Nanobody mutations at the surface of a bacterial GNAT family N-acetyltransferase

The nanobody covers a patch of a bacterial GNAT family N-acetyltransferase made of beta strands, neighboring loops and part of a helix. Aliphatic and aromatic side chains lie there among charged residues and exposed backbone groups.

Target sequence: MWPDKDLSFVQLEEDVDGHHFGLYVGNVLVTVISLFVEDNRAQFRKFATLRQEQGKGYGSKLLEFTLQEAQRRGAVTVWCNARASKVAFYRKFGLQPTDSVFRKAGVDYVILEKALI

Starting nanobody sequence: DVQLVESGGGLVQPGGSLRLSCAASGFTFSRSVMGWFRQAPGKEREFIGAIFVGSGIAYYADSEQGRFTISRDNSKNTLYLQMNSLRPEDTAVYYCAKHVVREFYIPGRRPEHYWGQGTLVTVSS

This is the structural model for those sequences.
Amino acid sequence: MWPDKDLSFVQLEEDVDGHHFGLYVGNVLVTVISLFVEDNRAQFRKFATLRQEQGKGYGSKLLEFTLQEAQRRGAVTVWCNARASKVAFYRKFGLQPTDSVFRKAGVDYVILEKALI
Amino acid sequence: DVQLVESGGGLVQPGGSLRLSCAASGFTFSRSVMGWFRQAPGKEREFIGAIFVGSGIAYYADSEQGRFTISRDNSKNTLYLQMNSLRPEDTAVYYCAKHVVREFYIPGRRPEHYWGQGTLVTVSS
């Protein structure tokens, strides 16, 4: 069993829609996330980890990296939308629920925010 | 047509507990996102937390720090706020709220709610 793994954080692409990051374990792309920075606010979306690699902390590592990238790029606030099952996970990183809710495709989402700095 | 009536407020000593209730009518309660807010004297209304549709999973603003519990009873159309370890700074008018849920989020736009009349909670020795 490998106690420490060969991890690399890679910007997969950059386009008008945002900055797209990935986390590799060896040669395998395990987790992805998209970061959108506009003025002094950032949003992350499309945060996903390969099913067989879930529960190993890879998502947490990429999210931490992404929050640092948002701050480095000038954001003072980062936000995301979350369904009920994800709220507890995001709170671990300082993303706190707001009173903003929307419904898309029959699913309710709450907006979470974190102040950077 | 939407009606929200809070009850259960009153005077309580520091360290005490209090359970607030909100009787709801005029809408399908079980399919609504419901929440609690409070407004202390001289302050803006503050979000406490809310509860998702169906599952009853609640989420809370950071400021309450685990002392409050939100629950709902769909058979009684009632929302609850259990408040424990009360402190003088919890003194406020507590409001039940029904979220007006839209199909998209607009950053910078204030969310809309239907409000109850509020119930006063005073924490003092």

At the outset, the nanobody's CDR2 lies against target Ala84, Pro97, Asp108 and Val110, and its framework meets target Arg91, Gln96, Thr98 and Asp99. CDR3 follows the target from Asp99 to Arg103 and reaches Trp79 and Ile111. Residues are numbered sequentially along each chain, not by an antibody scheme.

Every structure and every effect on binding here is computed, not measured. Each mutant is made from, and compared with, the best design so far, called the parent sequence.

Mutant 1. F104L and Y105F alter neighboring CDR3 residues: Phe104 only grazes target Phe102, while Tyr105 rests against target Trp79, Ser100, Phe102 and Ile111. Predicted affinity decreases sharply. No reliable binding pose emerges, so there are no new contacts to inspect. The tyrosine hydroxyl may matter, or Phe104 may support the loop's shape.

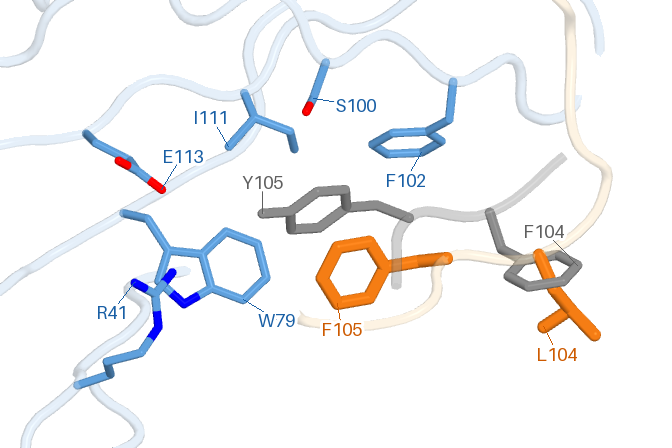
Y105F and F104L overlaid on the parent's pose, with old side chains in gray, new ones in orange and target residues, including Trp79, Phe102 and Ile111, in blue. Each close-up shows one of several predicted models, with close polar atoms joined by dashes; a bond that most other predictions lack is treated as absent in the text.

Mutant 2. V33K replaces a CDR1 valine that touches target Val101, and Y105L replaces the ring lying against target Trp79 and Phe102. The mutant ranks far worse and cannot be placed on the target with confidence. A charge beside a nonpolar residue and the loss of aromatic packing are both plausible causes.

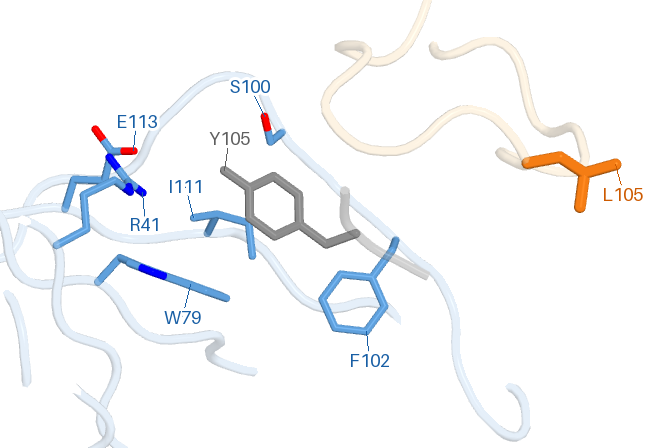
Y105L overlaid on the parent's pose, near target Trp79, Ser100, Phe102 and Ile111.

Mutant 3. Y59F removes the hydroxyl from a CDR2 tyrosine that contacts target Pro97 and Val110. Predicted affinity increases, and this mutant becomes the parent sequence. Phe59 keeps the same partners, which suggests that this nonpolar patch is better matched by a side chain with no polar group to desolvate.

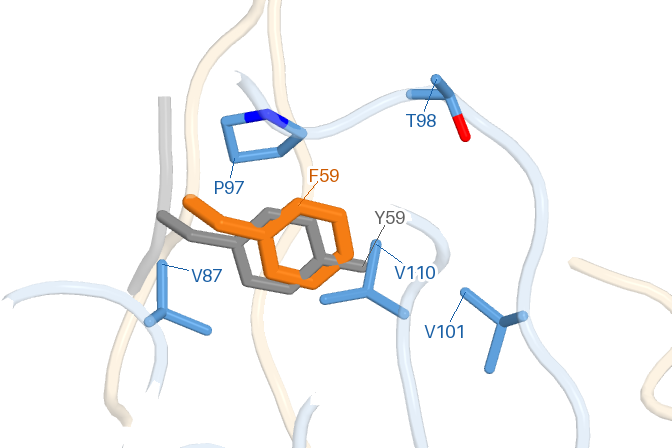
Y59F beside target Val87, Pro97 and Val110.

Mutant 4. H99E and H113Y both fall in CDR3. Binder His99 leans on target Asp99 and hydrogen bonds to its backbone, while His113 just brushes the same aspartate. The pair ranks far worse, with no dependable pose. Repulsion between the new glutamate and target Asp99 is a reasonable guess, although Tyr113 could also contribute.

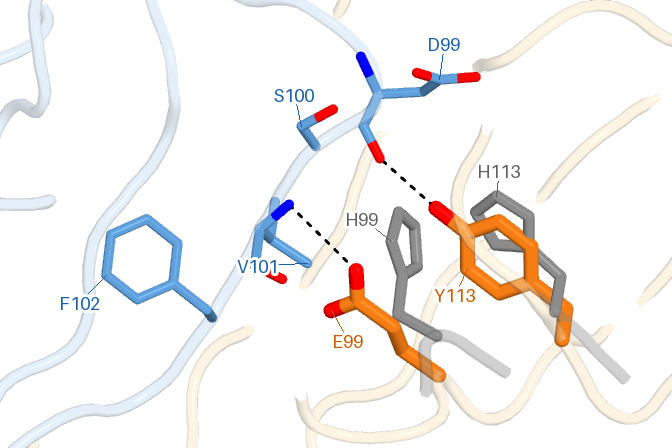
H99E and H113Y with target Asp99, Ser100, Val101 and Phe102.

Mutant 5. R31D reverses the charge of a CDR1 residue in marginal contact with target Arg103, and F52W enlarges a CDR2 ring that touches target Ala84, Val87, Asp108 and Val110. The mutant ranks better, so both mutations are carried forward. Asp31 makes a backbone hydrogen bond with target Arg103, and Trp52 covers target Ala84, Asp108 and Val110, while binder Val101 loses contact with target Val101. The gain could reflect the broader ring, relief of repulsion between arginines, or both.

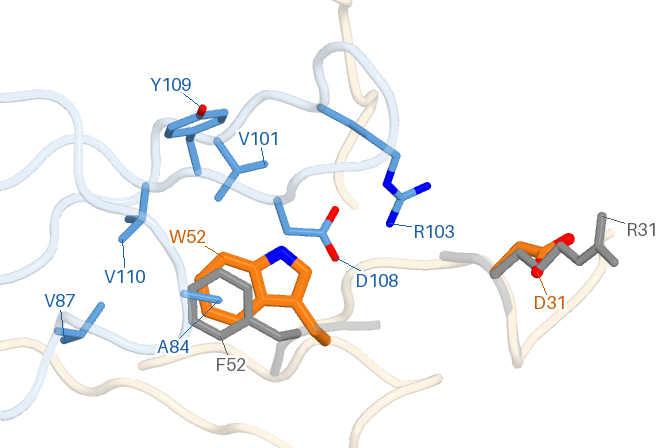
F52W and R31D with target Ala84, Arg103, Asp108 and Val110.

Mutant 6. F59Y returns the hydroxyl to Phe59, which now sits against target Pro97, Val101 and Val110. Predicted affinity decreases. Tyr59 retains target Pro97 and Val110, while the contact with target Val101 passes to binder Trp52. In agreement with mutant 3, a polar tip appears costly here.

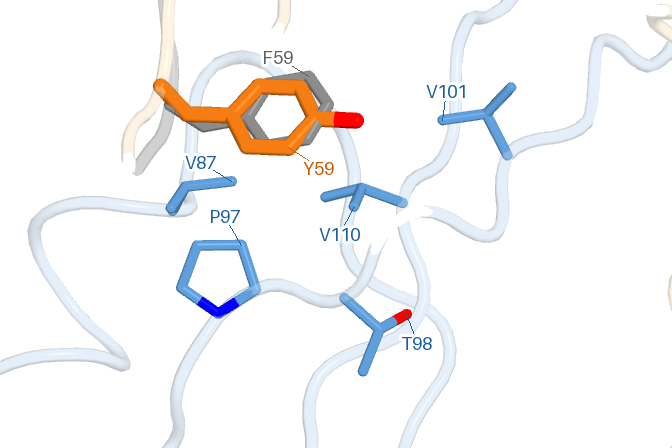
F59Y beside target Pro97, Val101 and Val110.

Mutant 7. V101L lengthens a CDR3 valine that lies against target Phe102 and Arg103. Predicted affinity is essentially unchanged, and the parent sequence keeps valine. Leu101 only skims target Val101, Phe102 and Arg103, so the extra carbon seems to add no useful packing. Elsewhere, binder Gln65 gains a hydrogen bond to target Arg91.

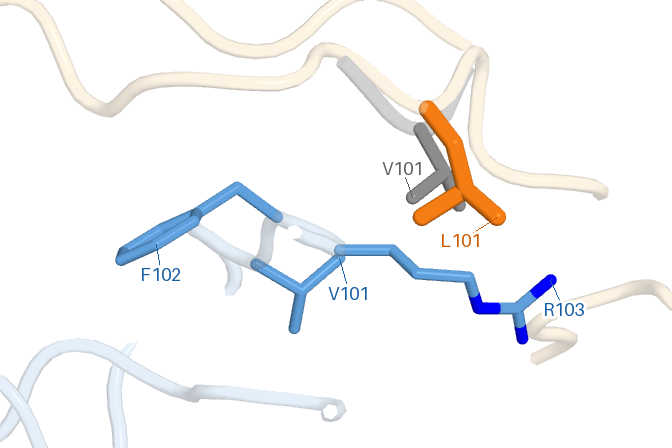
V101L alongside target Val101, Phe102 and Arg103.

Mutant 8. V101F puts an aromatic ring in place of the same valine, next to target Phe102 and Arg103. This mutant ranks worse, even though Phe101 also reaches target Val101 and Asp108. Binder His99 shifts its hydrogen bond from the backbone of target Asp99 to that of Val101, and binder Asp31 trades its backbone hydrogen bond with target Arg103 for a salt bridge. Accommodating the ring may cost more than its added contacts return.

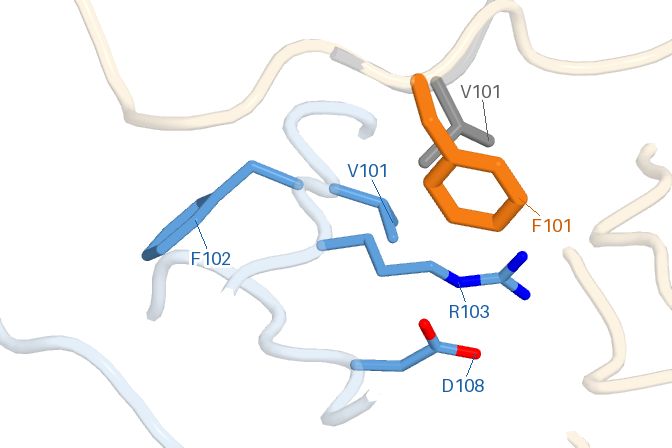
V101F alongside target Val101, Phe102, Arg103 and Asp108.

Mutant 9. F59Y is combined with F104G. Binder Phe59 contacts target Pro97, Val101 and Val110, whereas Phe104 hardly reaches target Phe102. The result is a decrease in predicted affinity. Gly104 forms a backbone-to-backbone hydrogen bond with target Arg103, and binder Glu103 engages target Lys104 and Ala105. However, binder Tyr59 and Val33 lose target Val101, Trp52 exchanges target Val110 for Val101, and Asp31 loses its hydrogen bond. Since F59Y is unfavorable alone, the glycine's own effect is unclear.

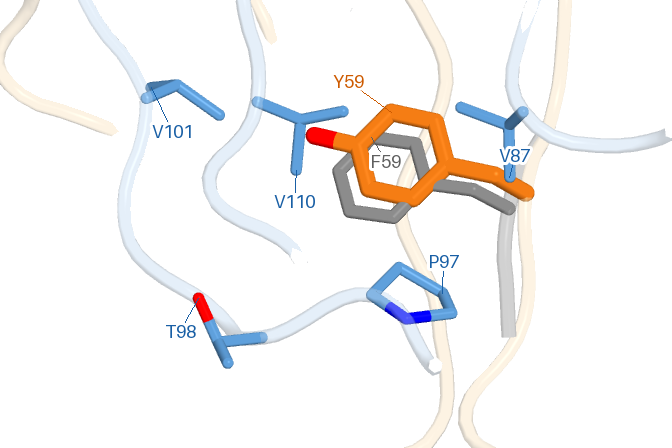
F59Y with target Val87, Pro97, Val101 and Val110.

Mutant 10. D31W places a large aromatic residue where binder Asp31 makes a backbone hydrogen bond with target Arg103. The mutant ranks about the same, and Asp31 stays. Trp31 preserves the bond, though binder Asp62 loses contact with target Gln96. A negative charge at position 31 therefore seems unnecessary for the gain in mutant 5.

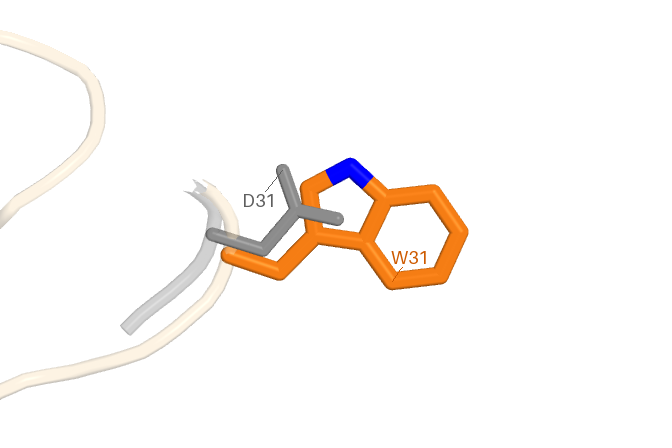
D31W, with no target residue near enough to be drawn.

Mutant 11. F59I swaps the ring against target Pro97, Val101 and Val110 for a branched aliphatic side chain, and H99W enlarges the histidine that touches target Val101 and bonds to the backbone of target Asp99. Predicted affinity increases, and both mutations enter the parent sequence. Ile59 contacts target Val87, Pro97 and Val110, while Trp99 keeps the hydrogen bond and lies against target Asp99 and Val101. Binder Trp52 and Ile57 pick up target Val101 and Ser85, respectively, as binder Asp31 and Val33 lose their contacts. Closer nonpolar packing is a likely reason, though this comparison alone cannot assign it to either mutation.

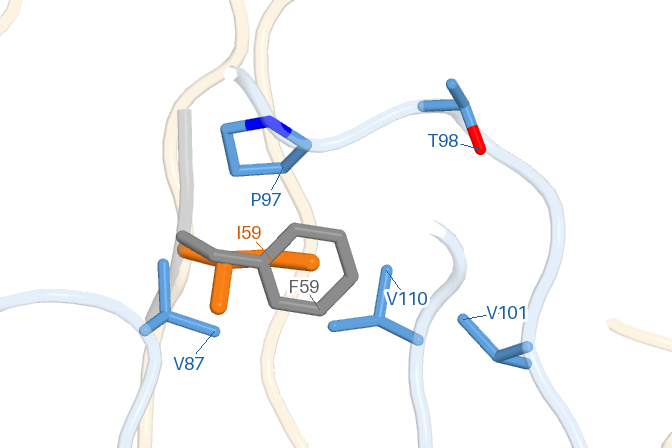
F59I among target Val87, Pro97, Val101 and Val110.

Mutant 12. W52Q replaces the indole covering target Ala84, Val101 and Asp108, and E103A trims a CDR3 glutamate in light contact with target Phe102, Arg103 and Lys104. There is a large decrease in predicted affinity, and the pose is uncertain. Loss of the broad ring is the more obvious explanation, but the glutamate's role is not tested separately.

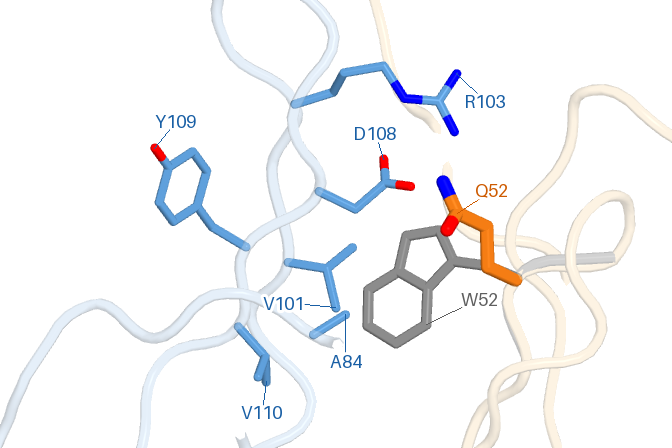
W52Q overlaid on the parent's pose, near target Ala84, Val101 and Asp108.

Mutant 13. W99H restores histidine where binder Trp99 touches target Asp99 and Val101 and bonds to the aspartate's backbone. The ranking hardly moves, so the parent sequence retains Trp99. His99 keeps the packing partners without the hydrogen bond. Tryptophan thus appears dispensable, which points to F59I as the main source of the gain in mutant 11.

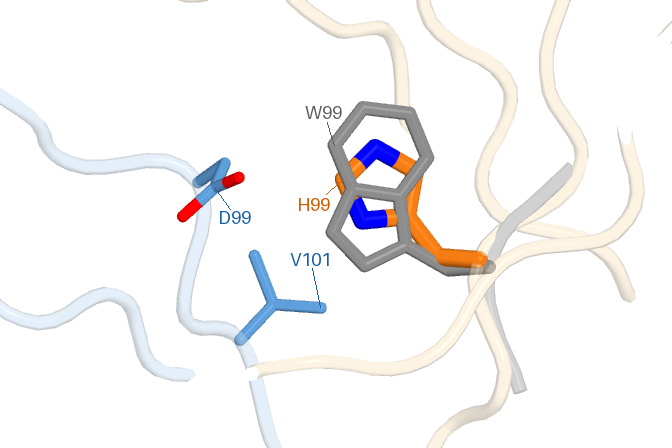
W99H next to target Asp99 and Val101.

Mutant 14. I59N and Y105S introduce small polar residues where Ile59 meets target Val87, Pro97 and Val110 and where Tyr105 meets target Trp79, Ser100, Phe102 and Ile111. The combination ranks far worse. Asn59 hydrogen bonds to the backbone of target Ala84 but loses Val110, and Ser105 retains only target Phe102. The new bond probably cannot repay the packing lost across both sites.

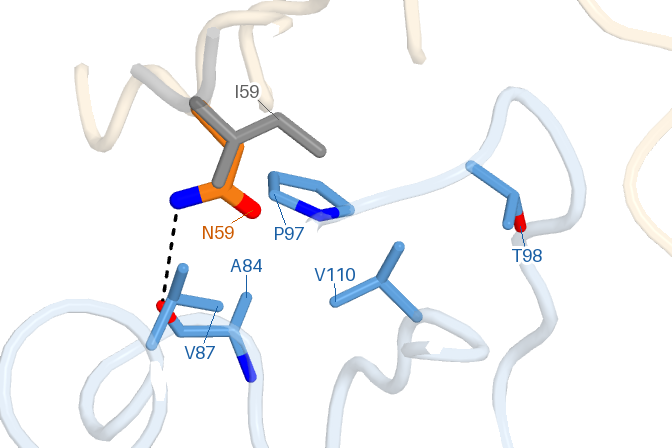
I59N with target Ala84, Val87, Pro97 and Val110.

Mutant 15. W52F and I59Y restore the starting CDR2, replacing the tryptophan on target Ala84, Val101 and Asp108 and the isoleucine on target Val87, Pro97 and Val110. Predicted affinity decreases steeply. Phe52 touches target Val110 in place of Val101, and Tyr59 loses target Val87. Tyrosine is already disfavored at position 59, and the smaller ring at 52 may add to the penalty.

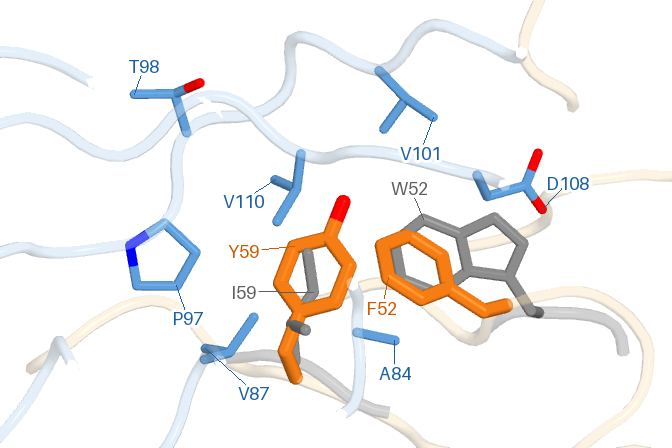
W52F and I59Y with target Ala84, Val87, Pro97, Val101, Asp108 and Val110.

Mutant 16. I57V shortens a CDR2 residue resting on target Ala84 and Ser85, and P107F replaces a CDR3 proline set against target Trp79. The mutant ranks worse. Val57 keeps only a faint contact with target Ala84, and Phe107 meets target Arg41 instead of Trp79. Either loss of packing could be responsible, as could a looser loop without proline.

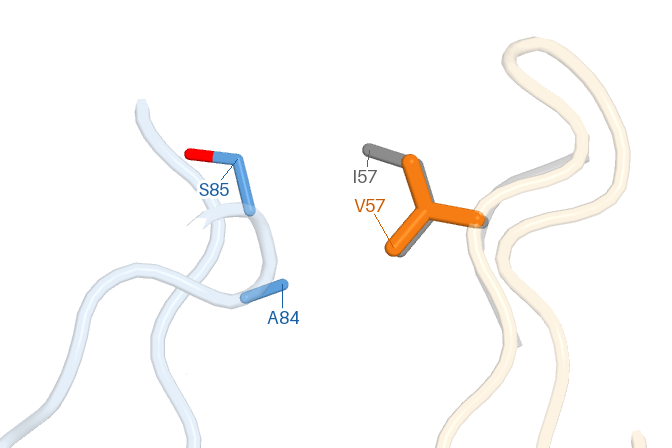
I57V beside target Ala84 and Ser85.

Mutant 17. I59H puts an imidazole where isoleucine contacts target Val87, Pro97 and Val110. Predicted affinity decreases greatly. His59 still touches target Pro97 and Val110 but no longer Val87. As a single mutation, it strengthens the inference that polar groups suit this hydrophobic patch poorly.

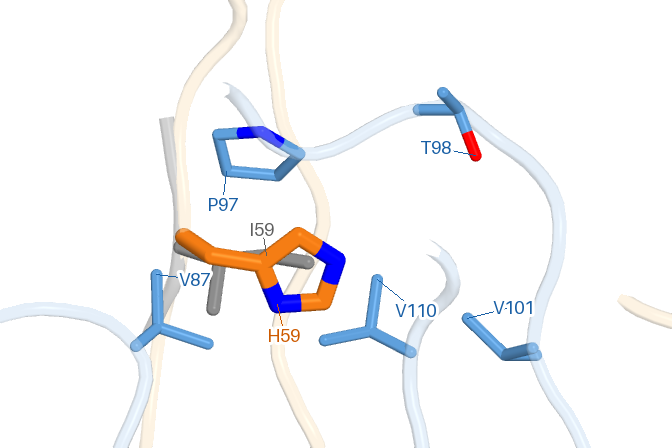
I59H among target Val87, Pro97 and Val110.

The best design overall is mutant 11, which differs from the start by R31D, F52W, Y59I and H99W. It ranks far better than the starting nanobody, and its interface is predicted with moderate confidence.

Final nanobody sequence: DVQLVESGGGLVQPGGSLRLSCAASGFTFSDSVMGWFRQAPGKEREFIGAIWVGSGIAIYADSEQGRFTISRDNSKNTLYLQMNSLRPEDTAVYYCAKWVVREFYIPGRRPEHYWGQGTLVTVSS

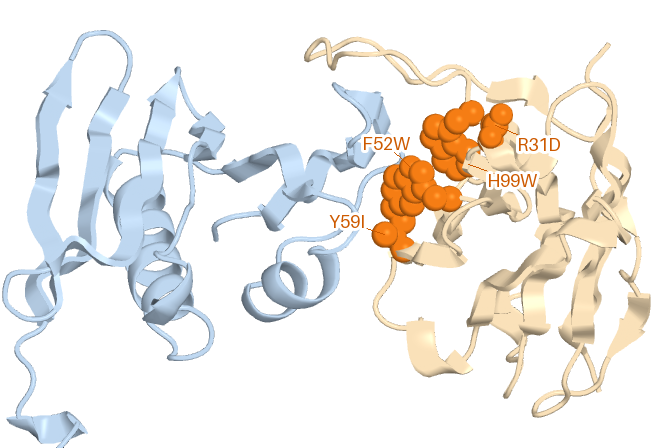
The whole final complex, with the target in pale blue, the nanobody in pale orange and side chains that differ from the start as orange spheres.

Against this target, the predictions most clearly favor a nonpolar side chain at binder position 59, facing target Val87, Pro97 and Val110. Isoleucine appears best, and phenylalanine outranks tyrosine. They also favor designs with tryptophan at 52, over target Ala84, Val101 and Asp108, and tyrosine at 105, against target Trp79, Phe102 and Ile111, supported by binder Ile57 and Pro107. These preferences are less certain because those positions change only in paired mutations.

Binder position 99 accepts histidine or tryptophan beside target Asp99, position 101 accepts valine or leucine, and position 31 tolerates both aspartate and tryptophan. The modelled interface also relies on contacts that no mutation tests directly, including binder Phe37, Phe47 and Pro111 around target Asp99 and the backbone pairing of binder Arg102 with target Arg103. The predictions argue against polar side chains at binder position 59 and a bulky ring at 101 and, more tentatively, against smaller residues at 52 or 105, an acidic residue at 99 and lysine at 33.